The starting design is a nanobody directed at an RND transporter from unclassified Betaproteobacteria, whose sequence here may represent a single domain. It sits with all three CDR loops against the target. Every structure and binding effect described below is a computational prediction, and nothing has been measured.

Target sequence: MTATIAAFAFLVLASGSIHGAEGEAHKGQGTVNRVDANAGKVNLTHGPISSLKWPGMTMDFAVKDKQGLAKLKAGQKVEFKVAEQGKGQYVITEIAPVK

Starting nanobody: QVQLVESGGGLVQAGGSLRLSCAASRSDLFVLGWGWYRQAPGKQRELVADISSSGRTDYADSVKGRFTIARDNAKNTAYLQMNSLKPEDTAVYYCNAIPPRRPTEQLWGQGTQVTVSS

This is the structural model for those sequences.
């Protein structure tokens, strides 16, 4: 992305730096129990995520891109990535149905 | 209902050590994050230390190098090791836990008094 040389390597803007600000992405899989698209939240029952030392459990997640929730419904199996943003603060950065 | 039970507070001379513990009343609840806060008389409650599920820690500047937070997931317990205690550390210490569902409804303990005499 960019038309300009100042562009960005992106990632350092803020910054933004290049790339490094994305934080660690932790992969998970699970099943959607409910979606609150207006609040940008999803409740999942997911398998273990060992990179976070998480067991399988049912958890509420905030989702960075609320529009990614529009295609999800209760019962849908999903793969997702989650970033740890601080003590007890986790945000799904990518979520998609699994075929 | 989950309750947090703190222990390990008490009276200690300056330079001494204490270890606080906080246990969740349910062993089947995974805690996303633990925190320790303190409140001295006439002051606002302040964060002392916290620890994430992956084990990343953060500390108030006033306690760095003297206090260590840890967690034991098998016992569903958090600890605060307090070394080199100063009279300024005198406060009620509260533990805090973040549940996996409704994390904005954080859990709090009743508090345990720490008194550091000079």
């Amino acid at each position: 992305m960019t038309a300009t040389i100042a562009a960005f390597a992106f990632l350092v803007l803020a910054s933004g730096s290049i790339h490094g600000a994305e934080g660690e992405a932790h992969k998970g899989q699970g099943t959607v129990n409910r979606v609150d698209a207006n609040a940008g939240k999803v409740n999942l029952t997911h398998g273990p995520i060992s990179s976070l030392k998480w067991p399988g459990m049912t958890m509420d997640f905030a989702v960075k891109d609320k529009q990614g929730l529009a295609k999800l419904k209760a019962g849908q199996k999903v793969e997702f990535k989650v970033a740890e943003q601080g003590k007890g603060q986790y945000v799904i950065t990518e979520i998609a149905p699994v075929k | 209902q989950v309750q947090l039970v703190e222990s390990g507070g008490g009276l200690v001379q300056a330079g001494g050590s204490l270890r606080l513990s906080c246990a969740a009343s349910r062993s089947d609840l995974f805690v996303l994050g633990w925190g320790w806060y303190r409140q001295a008389p006439g002051k606002q409650r302040e964060l002392v230390a916290d620890i994430s599920s992956s084990g990343r820690t953060d500390y108030a500047d006033s306690v760095k190098g003297r206090f260590t937070i840890a967690r034991d997931n098998a016992k569903n317990t958090a600890y605060l090791q307090m070394n080199s205690l100063k009279p300024e550390d005198t406060a009620v210490y509260y533990c805090n836990a973040i549940p996996p569902r409704r994390p904005t409804e954080q859990l709090w303990g009743q508090g345990t008094q720490v008194t550091v005499s000079s």

Residues are numbered sequentially along each chain, not by an antibody scheme, and belong to the binder unless marked as the target's. In CDR1, F30 and L32 cover a hydrophobic patch formed by target W54, P55, M57, M59 and Y90. In CDR2, S52 and S54 hydrogen-bond to target E84, while S53 bonds to target W54, Y90 and the L52 backbone. Y37, D50, N96 and I98 surround target K87, and P100 of CDR3 lies along the target strand from M57 to D60.

The first mutant, S53->T, ranks worse than the starting design. Threonine keeps the side-chain hydrogen bonds and rests against target W54, but its backbone no longer bonds to target Y90. The added methyl group may be awkward to accommodate.

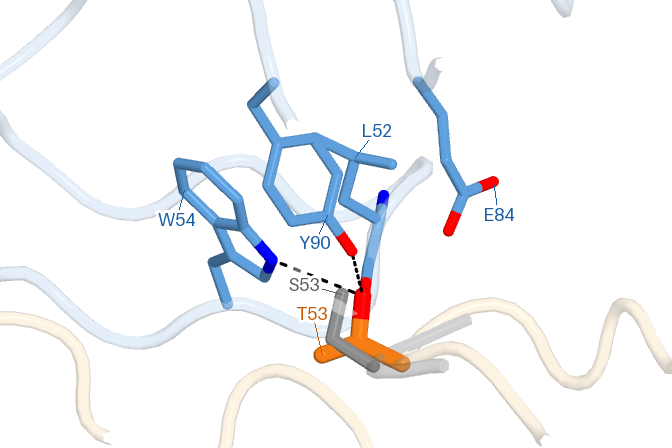
S53->T beside target L52, W54, E84 and Y90, with the old side chain gray, the new one orange and target residues blue. The close-ups each come from a single predicted structure, whose polar contacts are dashed; a bond that most other predictions lack is treated as absent in the text.

I51->M, in CDR2, also has a negative predicted effect. Either residue only grazes target K87, so the contacts do not explain the difference.

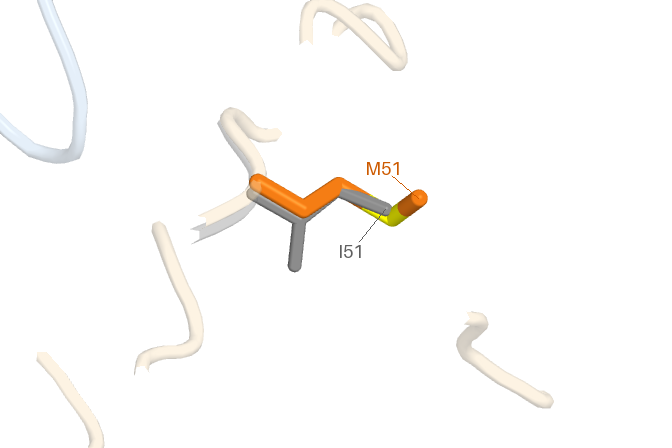
I51->M, with no target residue near enough to draw.

With Q106->E in CDR3, the design ranks better and becomes the incumbent, the design on which subsequent substitutions are made. Neither residue touches the target consistently, and the one new contact elsewhere brings R101 near the similarly charged target R34. Neither observation accounts for the gain.

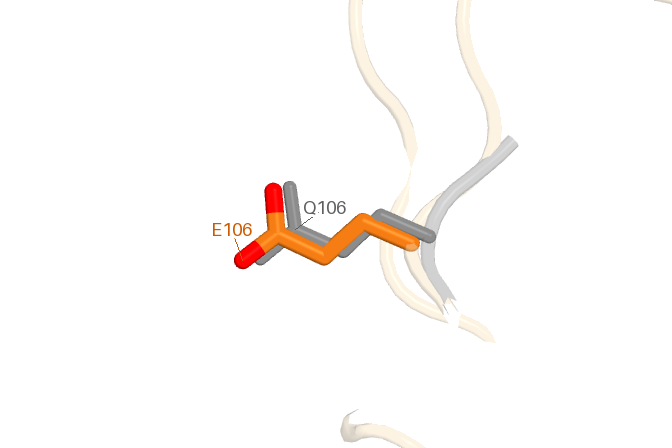
Q106->E, with no target residue within drawing range.

S54->I ranks worse than this incumbent. Isoleucine still leans on target L52 but gives up both the side-chain and backbone hydrogen bonds to target E84. S52 also loses its hold on that glutamate, and Y37 its bond to target K87, suggesting that the serine supports a wider polar network.

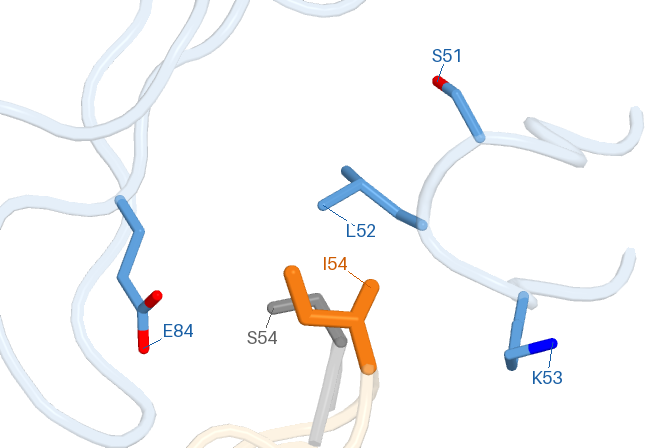
S54->I with target S51, L52, K53 and E84.

When S53->T is repeated with E106 present, the predicted effect is negative. This time the position retains all its hydrogen bonds, though the backbone of neighbouring S54 loses its bond to target E84. A branched side chain may disturb the loop even when its own bonds survive.

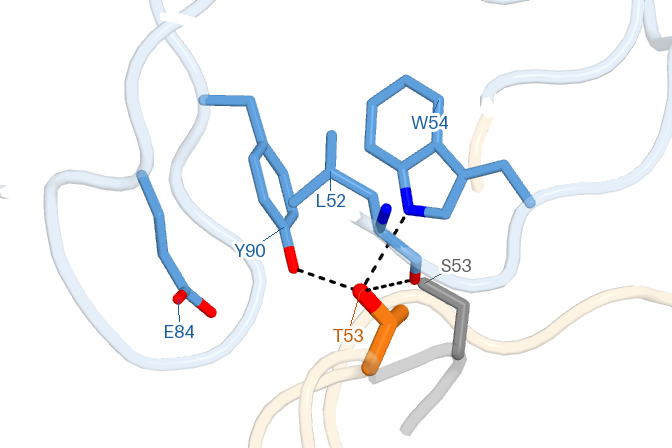
S53->T among target L52, W54, E84 and Y90.

The CDR2 substitution D50->T ranks far worse. Threonine still touches target K87, but the binder shifts and the S54 backbone bond to target E84 disappears. Removing a negative charge from beside the lysine is a plausible cause.

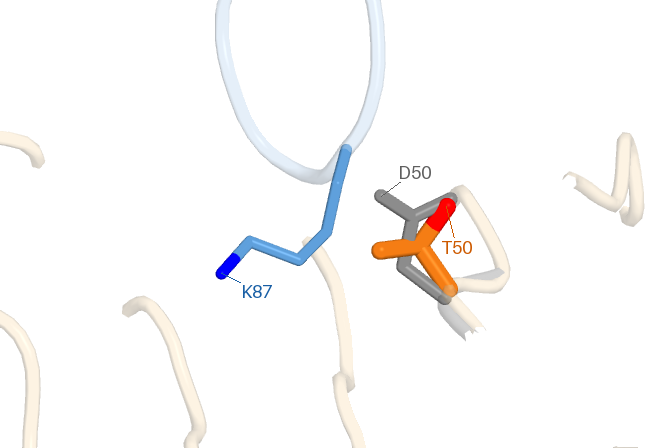
D50->T beside target K87, with the old binder laid onto the new pose.

For S52->M the predicted effect is positive, and this mutant, which retains E106, becomes the incumbent. The serine's hydrogen bond to target E84 gives way to broader packing across target E84, G86 and K87. D50 now forms a salt bridge with target K87, and L32 reaches target G88. These gains appear to outweigh the losses, which include hydrogen bonds from S53 and P100 to the target backbone. Methionine's long, flexible side chain probably suits the surface left open by the glycine.

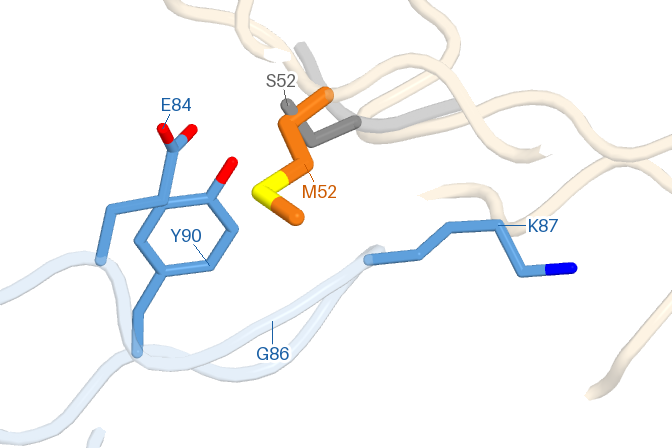
S52->M with target E84, G86, K87 and Y90.

G33->L, in CDR1, ranks far worse than the new incumbent. Where glycine scarcely reaches target K87, leucine presses against target K87 and G88. New contacts appear, including a salt bridge from R56 to target E84, but Y37, L32 and M52 lose contacts with target K87, G88 and G86, respectively. The glycine seems to provide room for this part of the target.

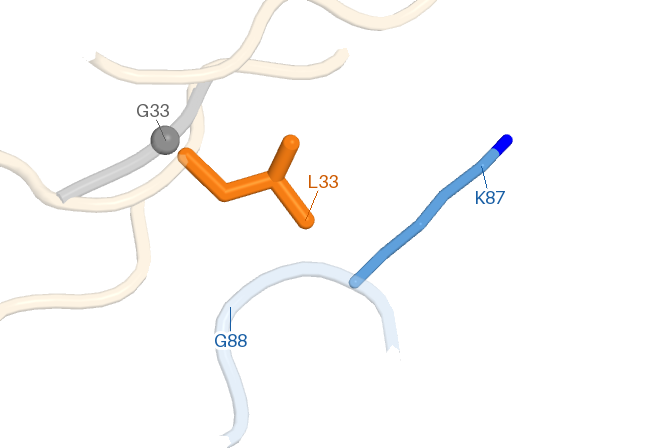
G33->L beside target K87 and G88, with the old binder superimposed on the new pose.

M52->D has a strongly negative predicted effect. The methionine's packing is lost and a carboxylate now lies near target E84, where repulsion is likely. Target K87 also loses its hydrogen bond with Y37 and its salt bridge with D50. Aspartate thus seems suited to position 50, facing a lysine, but not to position 52, facing a glutamate.

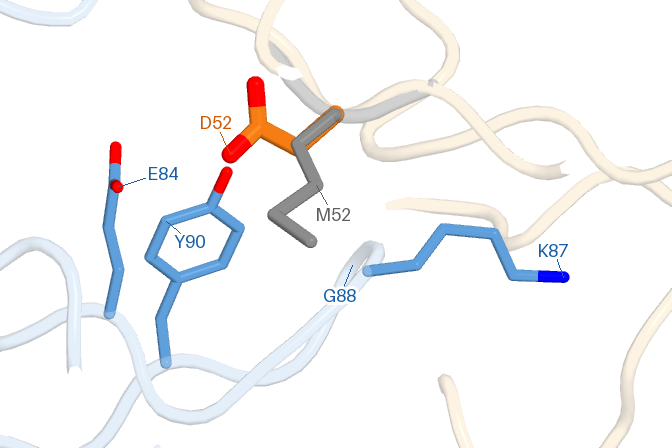
M52->D with target E84, K87, G88 and Y90, the old binder overlaid on the new pose.

The S53->I mutant ranks far worse. In the incumbent, the serine nestles against target L52 and W54 and hydrogen-bonds to target W54 and Y90. Isoleucine has no hydroxyl to make those bonds, but the mutant cannot be placed reliably on the target, so its contacts are unknown.

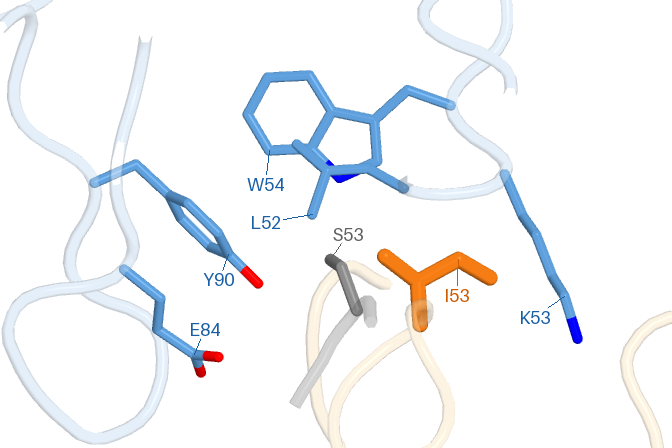
S53->I with target L52, K53, W54, E84 and Y90.

S53->T, now alongside M52, again ranks worse. Threonine preserves the serine's hydrogen bonds and adds others to target E84 and the target L52 backbone. The contacts alone do not explain the result, although a tight fit around the methyl group would be consistent with each threonine mutant.

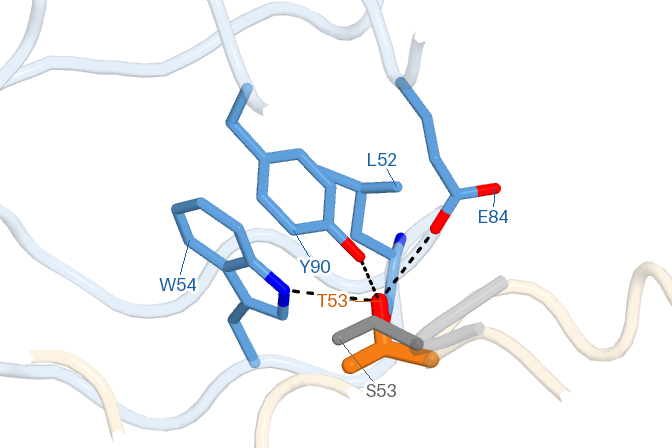
S53->T shown against target L52, W54, E84 and Y90.

In this background, the predicted effect of S54->I is strongly negative. Hydrogen bonds to target E84 are replaced by simple packing against target L52 and E84, and the D50 salt bridge is lost. Covering a carboxylate with hydrocarbon while removing its bonding partner is probably costly.

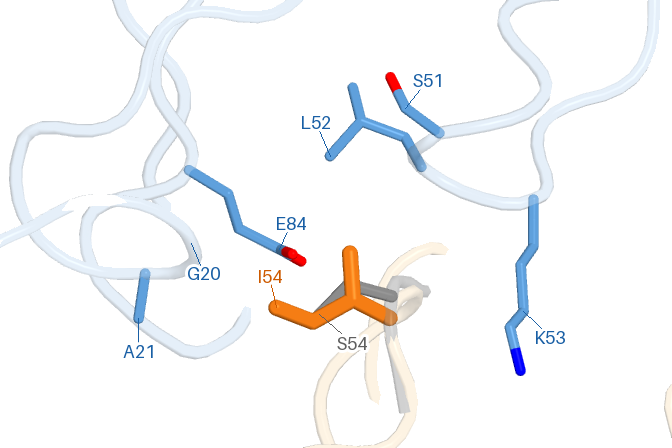
S54->I with target G20, A21, S51, L52, K53 and E84.

S54->E likewise ranks far worse. The position loses its hydrogen bonds to target E84 and instead presents a like charge to it, and a new bond from S53 to that residue does not compensate. Together with the isoleucine mutants, this suggests a need for a small hydrogen-bond donor.

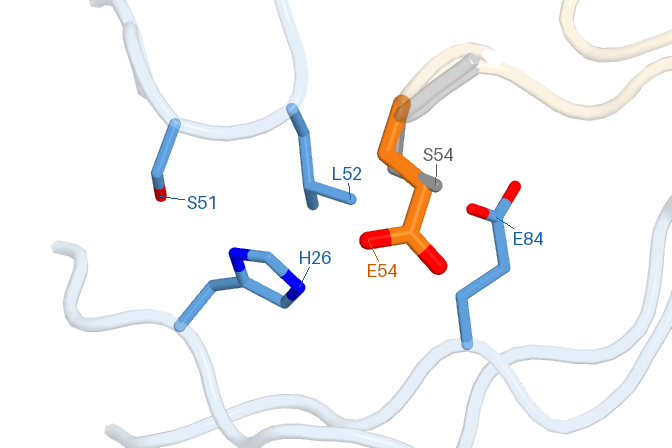
S54->E with target H26, S51, L52 and E84.

A large negative predicted effect follows from S53->L. Leucine retains only packing against target W54, with none of the serine's hydrogen bonds. The binder shifts, and L32 parts from target M59. Despite its aromatic neighbours, this site appears to call for a small polar group.

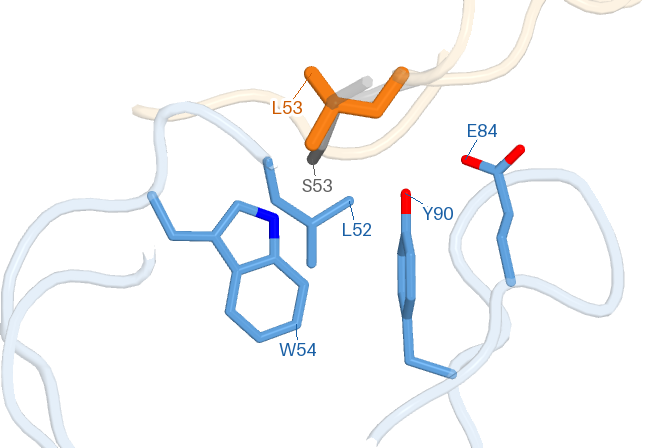
S53->L near target L52, W54, E84 and Y90.

I98->N ranks about level with the incumbent and is not carried forward. Asparagine maintains the packing against target K87 and G88 and adds a hydrogen bond to the lysine, while the P100 and R102 backbones bond to target D60. Target K87 gains a salt bridge with E106 but loses its bridge with D50 and its bond with Y37. The exchanges seem to cancel.

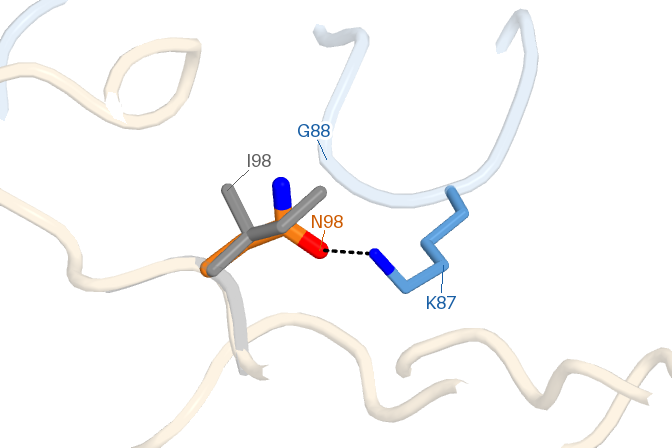
I98->N beside target K87 and G88, with the old binder laid onto the new pose.

G35->Y, in CDR1, ranks far worse. Glycine hardly meets target K87, whereas tyrosine lies against it and hydrogen-bonds to the target G88 backbone. These contacts belong to a different pose, however, which suggests that the incumbent's arrangement has no space for the ring.

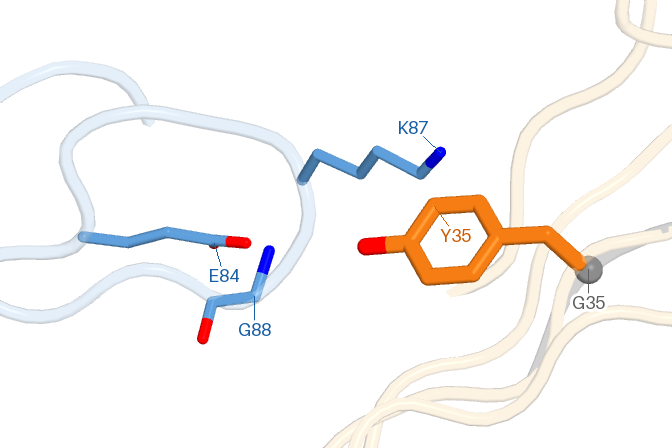
G35->Y with target E84, K87 and G88, the old binder superimposed on the new pose.

The best design overall therefore carries S52->M + Q106->E. It ranks far better than the starting design, and its interface is predicted with confidence.

Final nanobody: QVQLVESGGGLVQAGGSLRLSCAASRSDLFVLGWGWYRQAPGKQRELVADIMSSGRTDYADSVKGRFTIARDNAKNTAYLQMNSLKPEDTAVYYCNAIPPRRPTEELWGQGTQVTVSS

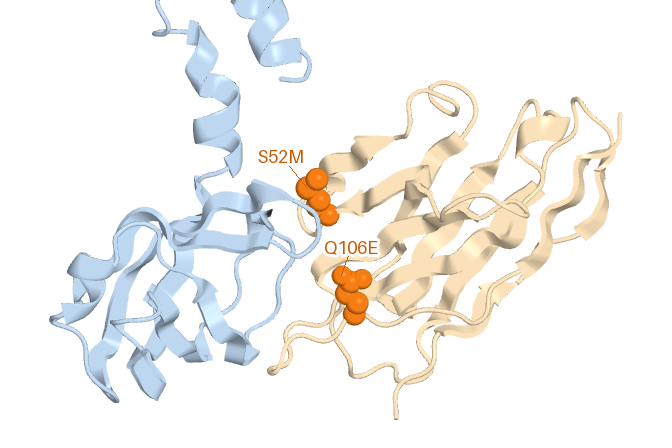
The whole final complex, with the target pale blue, the binder pale orange and the side chains that differ from the start as orange spheres.

Against this target, the predictions favor a CDR2 with closely matched chemistry: aspartate at 50 to pair with target K87, a flexible hydrophobic methionine at 52 to span target E84, G86 and K87, serine at 53 to bond with target W54 and Y90, and serine at 54 to bond with target E84. Glycines at 33 and 35 appear to leave room for the target's K87 and G88 loop. Position 98 tolerates isoleucine or asparagine, and glutamate is favored at 106 for reasons the contacts do not reveal. F30, L32 and P100 cover the hydrophobic patch, and Y37 and N96 bond to target K87, although no substitution tests these positions.

Predicted binding suffers from acidic residues at 52 or 54, from replacing the acid at 50 with threonine, from bulk at either glycine, and from larger side chains at 53 or 54, even the conservative threonine at 53. Additional contacts alone are a poor guide, and the predictions favor packing that preserves both the small hydroxyl groups of CDR2 and the space around target K87.